A helical surface poses an awkward chemical problem: its backbone is largely busy hydrogen-bonding to itself, so a binder must work mostly with side chains, here a mixture of greasy, aromatic and charged ones. Our target is the bacterial S23 ribosomal protein, and our binder is an antibody Fv.

The target sequence is: MLYKKILVWGKSHQLTLEVYKLTKLFPKEELFGIVSQIRRASSSVPANIVEGNSRGTVKEYKQFLIQARGSLTETVYFLELSKDLGYIETNDFERLYNLATEVGKMLNSLII

The starting antibody is: VH: QITLKESGPTLVKPTQTLTLTCTVSGFSLTYYDVHWIRQPPGKALEWLGVIYWNGDKDYNAAFMSRLTITKDNSKNQVVLTMNNMDPVDTATYYCARSTLFQPGLDYWGQGTLVTVSS VL: DIQMTQSPSSLSASVGDRVTITCKASQDILSALAWYQQKPGKAPKLLIYDASNRFTGVPDRFSGSGYGTDFTFTISSLQPEDIATYFCQQYYDLPYTFGQGTKLEIK

Structure prediction before any mutation:
Amino acid sequence: MLYKKILVWGKSHQLTLEVYKLTKLFPKEELFGIVSQIRRASSSVPANIVEGNSRGTVKEYKQFLIQARGSLTETVYFLELSKDLGYIETNDFERLYNLATEVGKMLNSLII
Amino acid sequence: QITLKESGPTLVKPTQTLTLTCTVSGFSLTYYDVHWIRQPPGKALEWLGVIYWNGDKDYNAAFMSRLTITKDNSKNQVVLTMNNMDPVDTATYYCARSTLFQPGLDYWGQGTLVTVSS
Amino acid sequence: DIQMTQSPSSLSASVGDRVTITCKASQDILSALAWYQQKPGKAPKLLIYDASNRFTGVPDRFSGSGYGTDFTFTISSLQPEDIATYFCQQYYDLPYTFGQGTKLEIK
């Protein structure tokens, strides 16, 4: 159990770092648009995992994991939008999508 | 330069307790996890356990009843203690480091051969 | 425990050859797989993590691929210094488990 929490946190943190790296190249007019939104959504994934870990009950812990999964879904949406708007290349989208998919699988196993 | 080095006795009698020390350099034990792995002669590597950056631990269930891993962050030392040694425990013992973003075992010690015999 | 079955146990190849080693996991491990090189009398060295990512300083001729249960490690053009034992390792679940190794020799 503990190891899986460490693994999913690490993968979600890696996703957040990649999002910050890619969004540095976005148009400046998106600073308060997609850049702000995807950075907030992606960083919320590891942040909710950490917050859930500080709680004292299994029920509270799982509620934060469900919130993390919601933020992950939002991150994927903004990645798709960014690809469709031409802000990121298909190869970068696929790489981050695969990373997000792995985080999602690990979150689901911990929620169940 | 990142290094890990295992030290301790190379010969142990059956039923005795093995104590090995992993001394690390070039990184802080407060940010990295250290694992213990062994390789019996001619056999595959076996993972024994890990001590995490925060002091939490996980052990291989096969060794859990006789295995303890501790560390002293200020001395850059991780200690493996394994009770009730048996000739089948003869192996080369390694310590190795993992990192959050590269979860493989990125740096290993040279290993130390421990022989268990009467 | 997740068993890792590595193939072949040993192989011989010539300098410049393409070398392929496979690793099969007994259950789905996603991409949580690493490849190591160990030369006689030396510590293992990490080559590939997350199935396909080269570790820092690892030459481009080393690559990995696969997902789930079937994984492949490739040396695109064998060099004399690549004589070693190569093994895979999963870190999807504890305990970490390793393949038995593949001893690579130069003809």

Numbering runs sequentially along each chain. Every structure, and every verdict on whether a mutation helps, hurts or leaves binding alone, comes from computation rather than measurement.

We begin with heavy-chain W53H, F101Y and P103F. Predicted binding is improved, and this candidate becomes the incumbent, the design we build on. In CDR-H3, the proline has no steady contact, whereas F103 lies against target Y3, I6, L7 and G10. Heavy-chain Y101 keeps the packing on target H13, adds a hydrogen bond to it, reaches L17 and makes a backbone hydrogen bond with Q14. Heavy-chain H53 gives up the tryptophan's contact with target I6. The CDR-H3 gains plausibly outweigh that loss, though we cannot credit any one mutation.

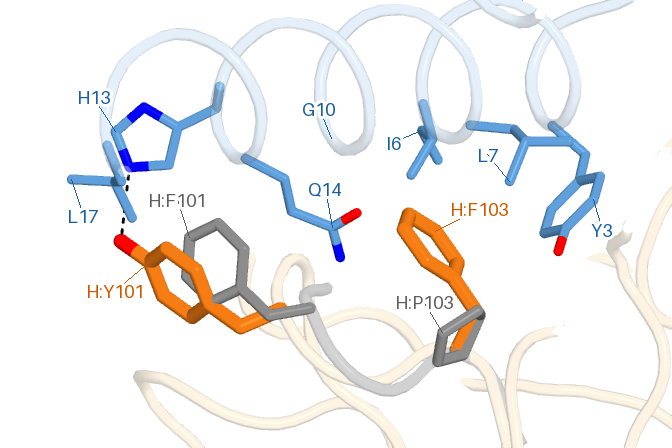
Heavy-chain F101Y and P103F are shown with old side chains gray, new ones orange, and target residues, including Y3, I6, L7 and H13, blue. The close-ups each come from a single predicted structure, whose polar contacts are dashed; the text goes by what most predictions agree on, which may be fewer bonds.

Next come heavy-chain D58E and F103M with light-chain A32F. They are predicted to destabilize the complex severely, and the antibody can no longer be placed reliably. Methionine removes the ring covering target Y3 through G10, while light-chain F32 adds bulk where alanine has no steady contact. Heavy-chain D58 only grazes target L2 and Y3 beforehand.

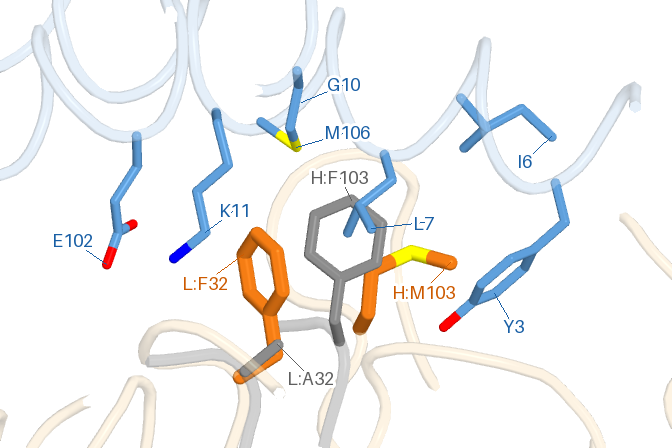
Heavy-chain F103M and light-chain A32F appear with target Y3, L7, E102 and M106.

Pairing heavy-chain L100I with light-chain A32F is far inferior by the score. The leucine rests on target W9, and isoleucine branches closer to the backbone, which might disturb that fit. Without a trustworthy pose, we cannot distinguish this from crowding by the phenylalanine.

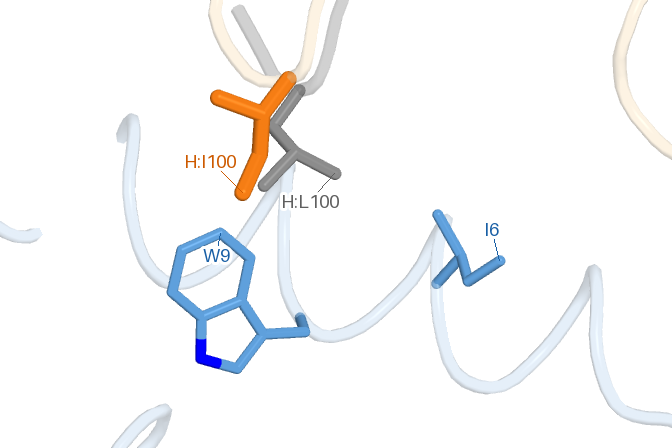
Heavy-chain L100I is overlaid on the incumbent's pose beside target I6 and W9.

Now we add one hydroxyl and remove another, with heavy-chain F103Y and light-chain Y96F. Predicted binding is sharply reduced, and the pose is uncertain. Light-chain F96 lacks the hydroxyl that presumably hydrogen-bonds to target Y3, while heavy-chain Y103 would bring a polar group to a mostly nonpolar patch. Either could be costly.

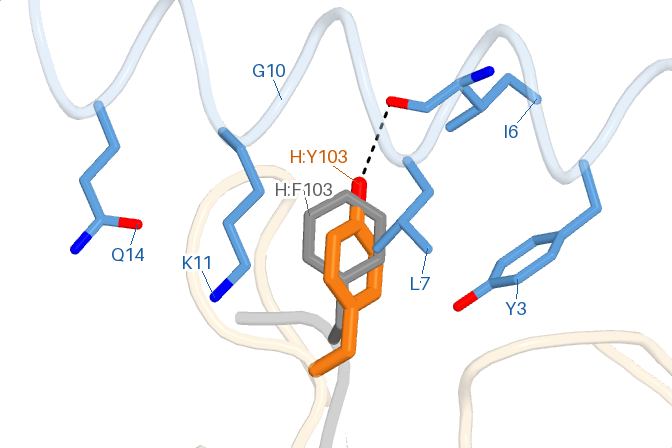
Heavy-chain F103Y is drawn with target Y3, I6, L7 and G10.

Take heavy-chain L100Y with light-chain Y91S and Y92F. The combination is computed to be highly unfavorable, leaving only the old contacts to reason from. Light-chain Y91 and Y92 make backbone hydrogen bonds with target Y3 and K4, respectively, and their side chains may hold the loop in position for this. Tyrosine may also be too large for the leucine's place on target W9.

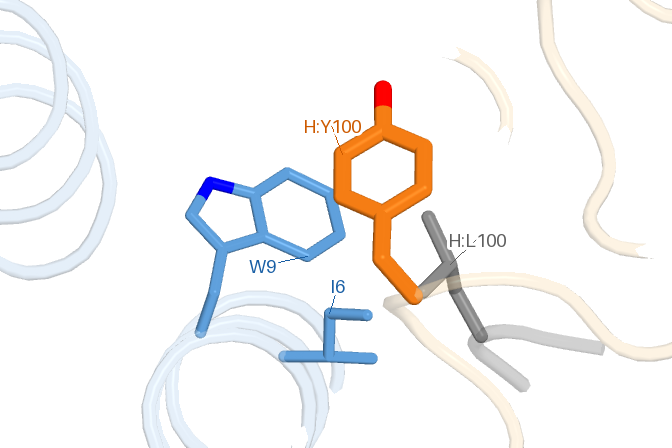
Heavy-chain L100Y is seen next to target I6 and W9.

Within the light chain, we try D50E, Y91F and L94Y. The modelled interface deteriorates badly, with no dependable placement. Glutamate keeps the charge that light-chain D50 pairs with target K11, but its extra length may spoil the geometry. The other mutations both alter residues that meet target Y3.

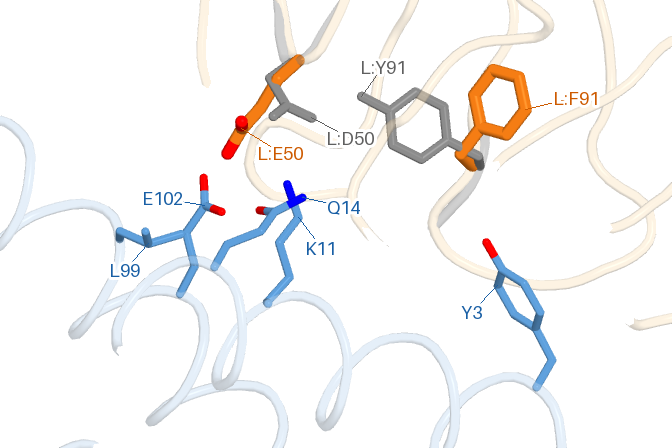
Light-chain Y91F and D50E are laid onto the incumbent's pose near target Y3, K11 and Q14.

What about heavy-chain Y101T with light-chain L94W? Predicted binding is greatly reduced, and no convincing pose emerges. Threonine is probably too short to span target H13 and L17 as tyrosine does, and tryptophan may overfill the leucine's place against target Y3.

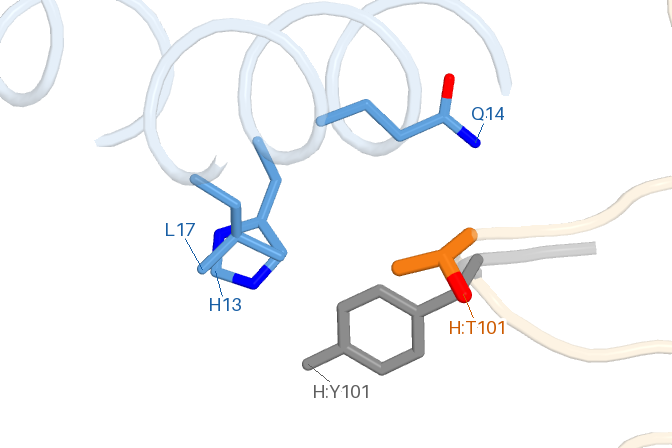
Heavy-chain Y101T is superimposed on the incumbent's pose with target H13, Q14 and L17.

The next candidate carries heavy-chain F103M with light-chain L94I and Y96F. It is far inferior by the score, but here we have a pose to inspect. Methionine merely brushes target L7, giving up the ring's broad coverage. Light-chain I94 and F96 still touch target Y3, yet its hydrogen bonds with light-chain positions 91 and 96 disappear. So do the salt bridge from light-chain D93 to target K4 and the backbone hydrogen bond between heavy-chain Y101 and target Q14. New packing by heavy-chain Y52 on target L2 and Y3, and by heavy-chain D56 on L2, apparently cannot compensate.

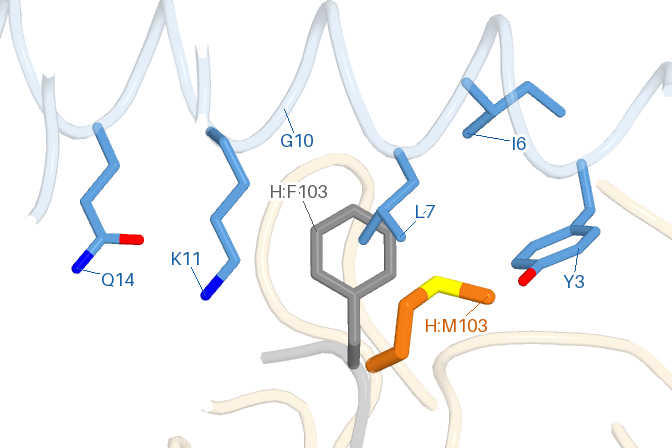
Heavy-chain F103M is shown among target Y3, I6, L7 and G10.

Consider heavy-chain L100I with light-chain Y91D and Y96L. This set is predicted to destabilize the complex strongly, and its geometry is unresolved. Besides reshaping the contact with target W9, it strips aromatic partners from target Y3 and introduces a charge that may be expensive to bury.

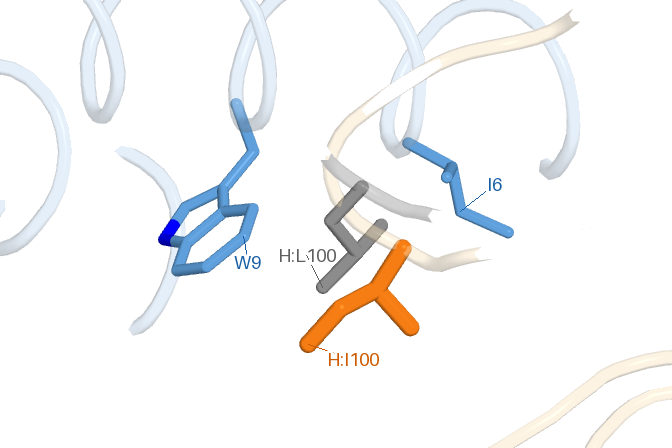
Heavy-chain L100I appears alongside target I6 and W9.

With heavy-chain L100V and light-chain Y91R and L94W, the modelled interface deteriorates drastically. No reliable pose remains. Valine may fall short of target W9, while arginine and tryptophan could bring unwelcome charge and bulk near target Y3.

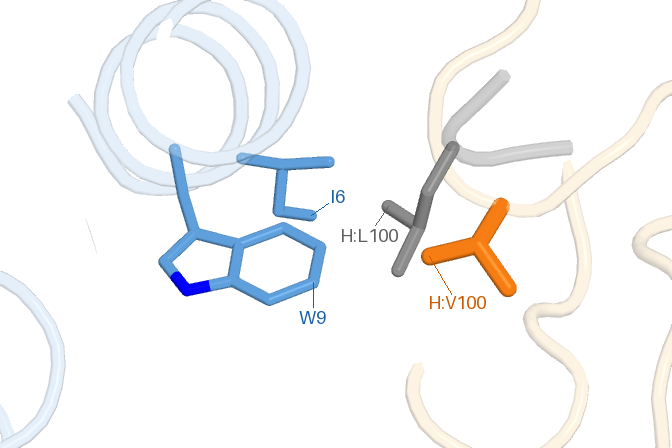
Heavy-chain L100V is placed on the incumbent's pose by target I6 and W9.

We turn to heavy-chain Y101F and light-chain Y92G. The pair is computed to be very unfavorable, with no credible placement. Phenylalanine lacks the hydroxyl that likely bonds to target H13, and glycine removes the side chain lying on target K4. Since the starting antibody does dock with heavy-chain F101, I suspect the glycine, although this candidate does not isolate it.

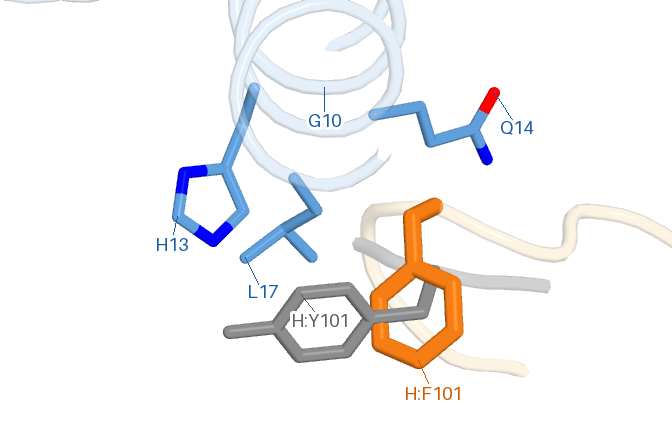
Heavy-chain Y101F is overlaid on the incumbent's pose with target G10, H13, Q14 and L17.

Now take heavy-chain D58E and G104A. Predicted binding is greatly improved, and this becomes the incumbent. Where aspartate only grazes the target, the longer glutamate packs against L2 and hydrogen-bonds to the backbone of Y3. Heavy-chain Y52 also gains target L2, although light-chain D93 loses its salt bridge to target K4. Heavy-chain A104, like the glycine, has no steady contact; it might stiffen CDR-H3, but the contacts cannot tell us. D58E also appeared in our second candidate, so either its companions there masked a benefit or the alanine matters here.

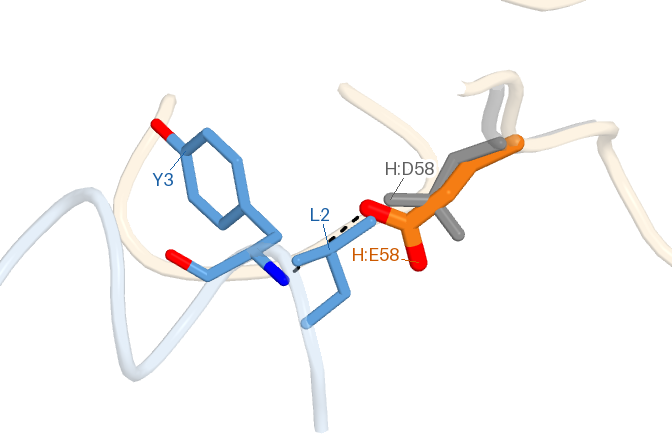
Heavy-chain D58E is drawn beside target L2 and Y3.

On this background we put heavy-chain L100I and F103M with light-chain A32F. The candidate is far inferior by the score and cannot be docked with confidence. It changes the partners of target W9 and the Y3-to-G10 patch together, while enlarging a light-chain residue that may have little room.

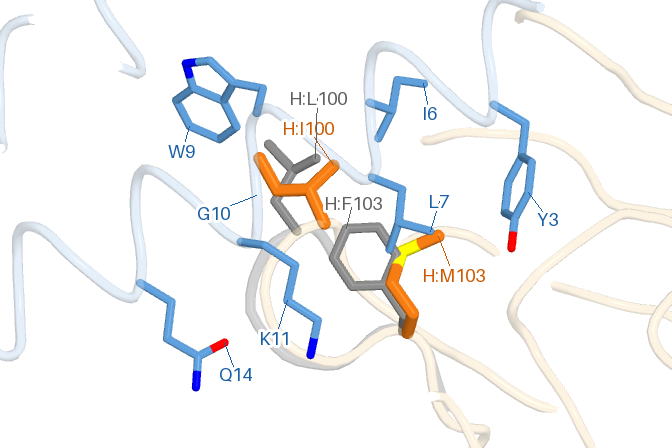
Heavy-chain F103M and L100I are shown with target Y3, I6, L7 and W9.

Another candidate combines heavy-chain E58W and F103Y with light-chain D93Y. These are predicted to destabilize the complex greatly, leaving the pose in doubt. Tryptophan removes the carboxylate that reaches the backbone of target Y3, and heavy-chain Y103 again adds a hydroxyl at the nonpolar patch. Light-chain D93 now only skims target Y3 and K4, so its contacts explain little.

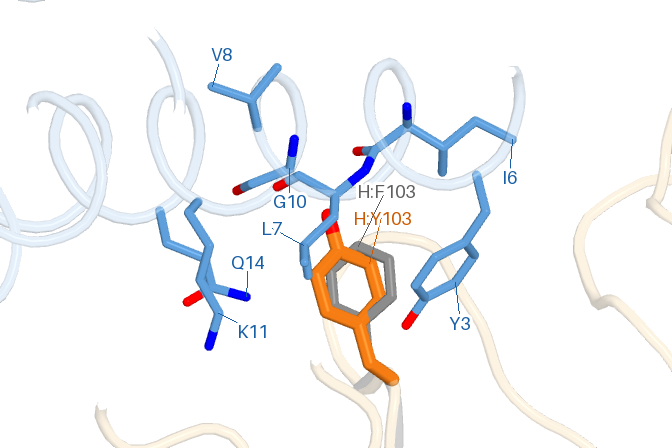
Heavy-chain F103Y is laid onto the incumbent's pose among target Y3, I6, L7 and G10.

Then we try heavy-chain L100I and F103M by themselves. Predicted binding is much reduced. Isoleucine touches target I6 as well as W9, and heavy-chain Y101 also reaches W9, but methionine keeps only target Y3 and L7. The hydrogen bonds from heavy-chain E58 to the target Y3 backbone and from heavy-chain Y101 to target H13 are lost, suggesting that altered packing shifts the polar partners. This pair retains a pose that vanishes when light-chain A32F is added, which hints that the extra ring does harm of its own.

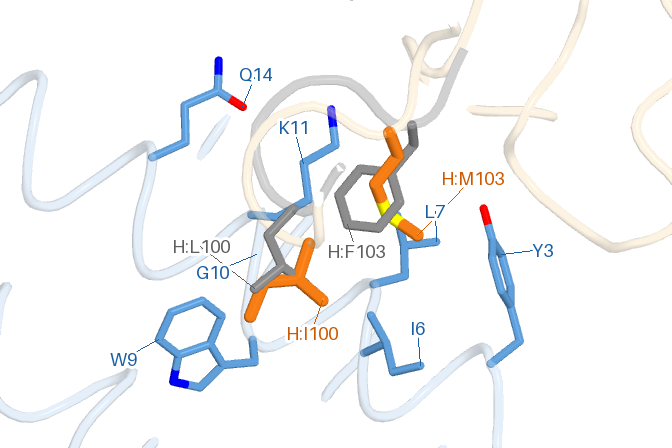
Heavy-chain F103M and L100I appear against target I6, L7, W9 and G10.

The best design overall therefore carries heavy-chain W53H, D58E, F101Y, P103F and G104A, with the light chain unchanged. It is far superior to the start by the score, and its interface is predicted with confidence.

Its sequence is: VH: QITLKESGPTLVKPTQTLTLTCTVSGFSLTYYDVHWIRQPPGKALEWLGVIYHNGDKEYNAAFMSRLTITKDNSKNQVVLTMNNMDPVDTATYYCARSTLYQFALDYWGQGTLVTVSS VL: DIQMTQSPSSLSASVGDRVTITCKASQDILSALAWYQQKPGKAPKLLIYDASNRFTGVPDRFSGSGYGTDFTFTISSLQPEDIATYFCQQYYDLPYTFGQGTKLEIK

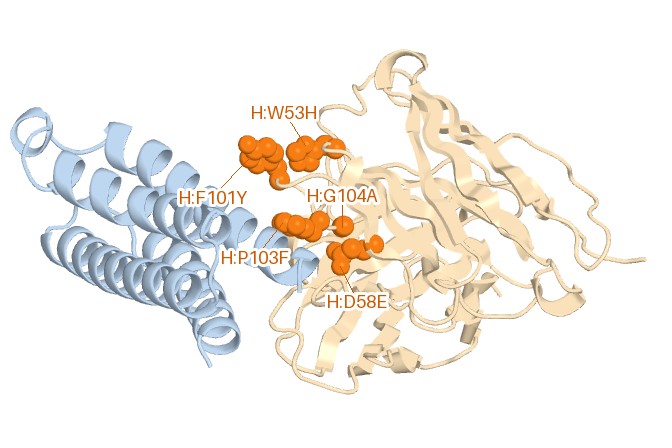
The whole final complex has the target in pale blue and the binder in pale orange, with mutated side chains as orange spheres.

So what does this target want? On the heavy chain, the predictions favor phenylalanine at 103 over target Y3, I6, L7 and G10, where the glycine presumably leaves room for a ring. They favor a hydrogen-bonding tyrosine at 101 for target H13, leucine at 100 for W9, tyrosine at 52 for L2 and I6, and glutamate at 58 for the Y3 backbone, accompanied by alanine at 104.

On the light chain, they favor keeping Y91, L94 and Y96 around target Y3, Y92 on target K4, D50 opposite target K11, and L30, S31 and Y67 at target E102. They disfavor combinations that put methionine or tyrosine at heavy-chain 103, replace heavy-chain L100, put phenylalanine at light-chain 32 or rework the light-chain residues around target Y3. Because the mutations came in groups, each of these preferences remains an inference.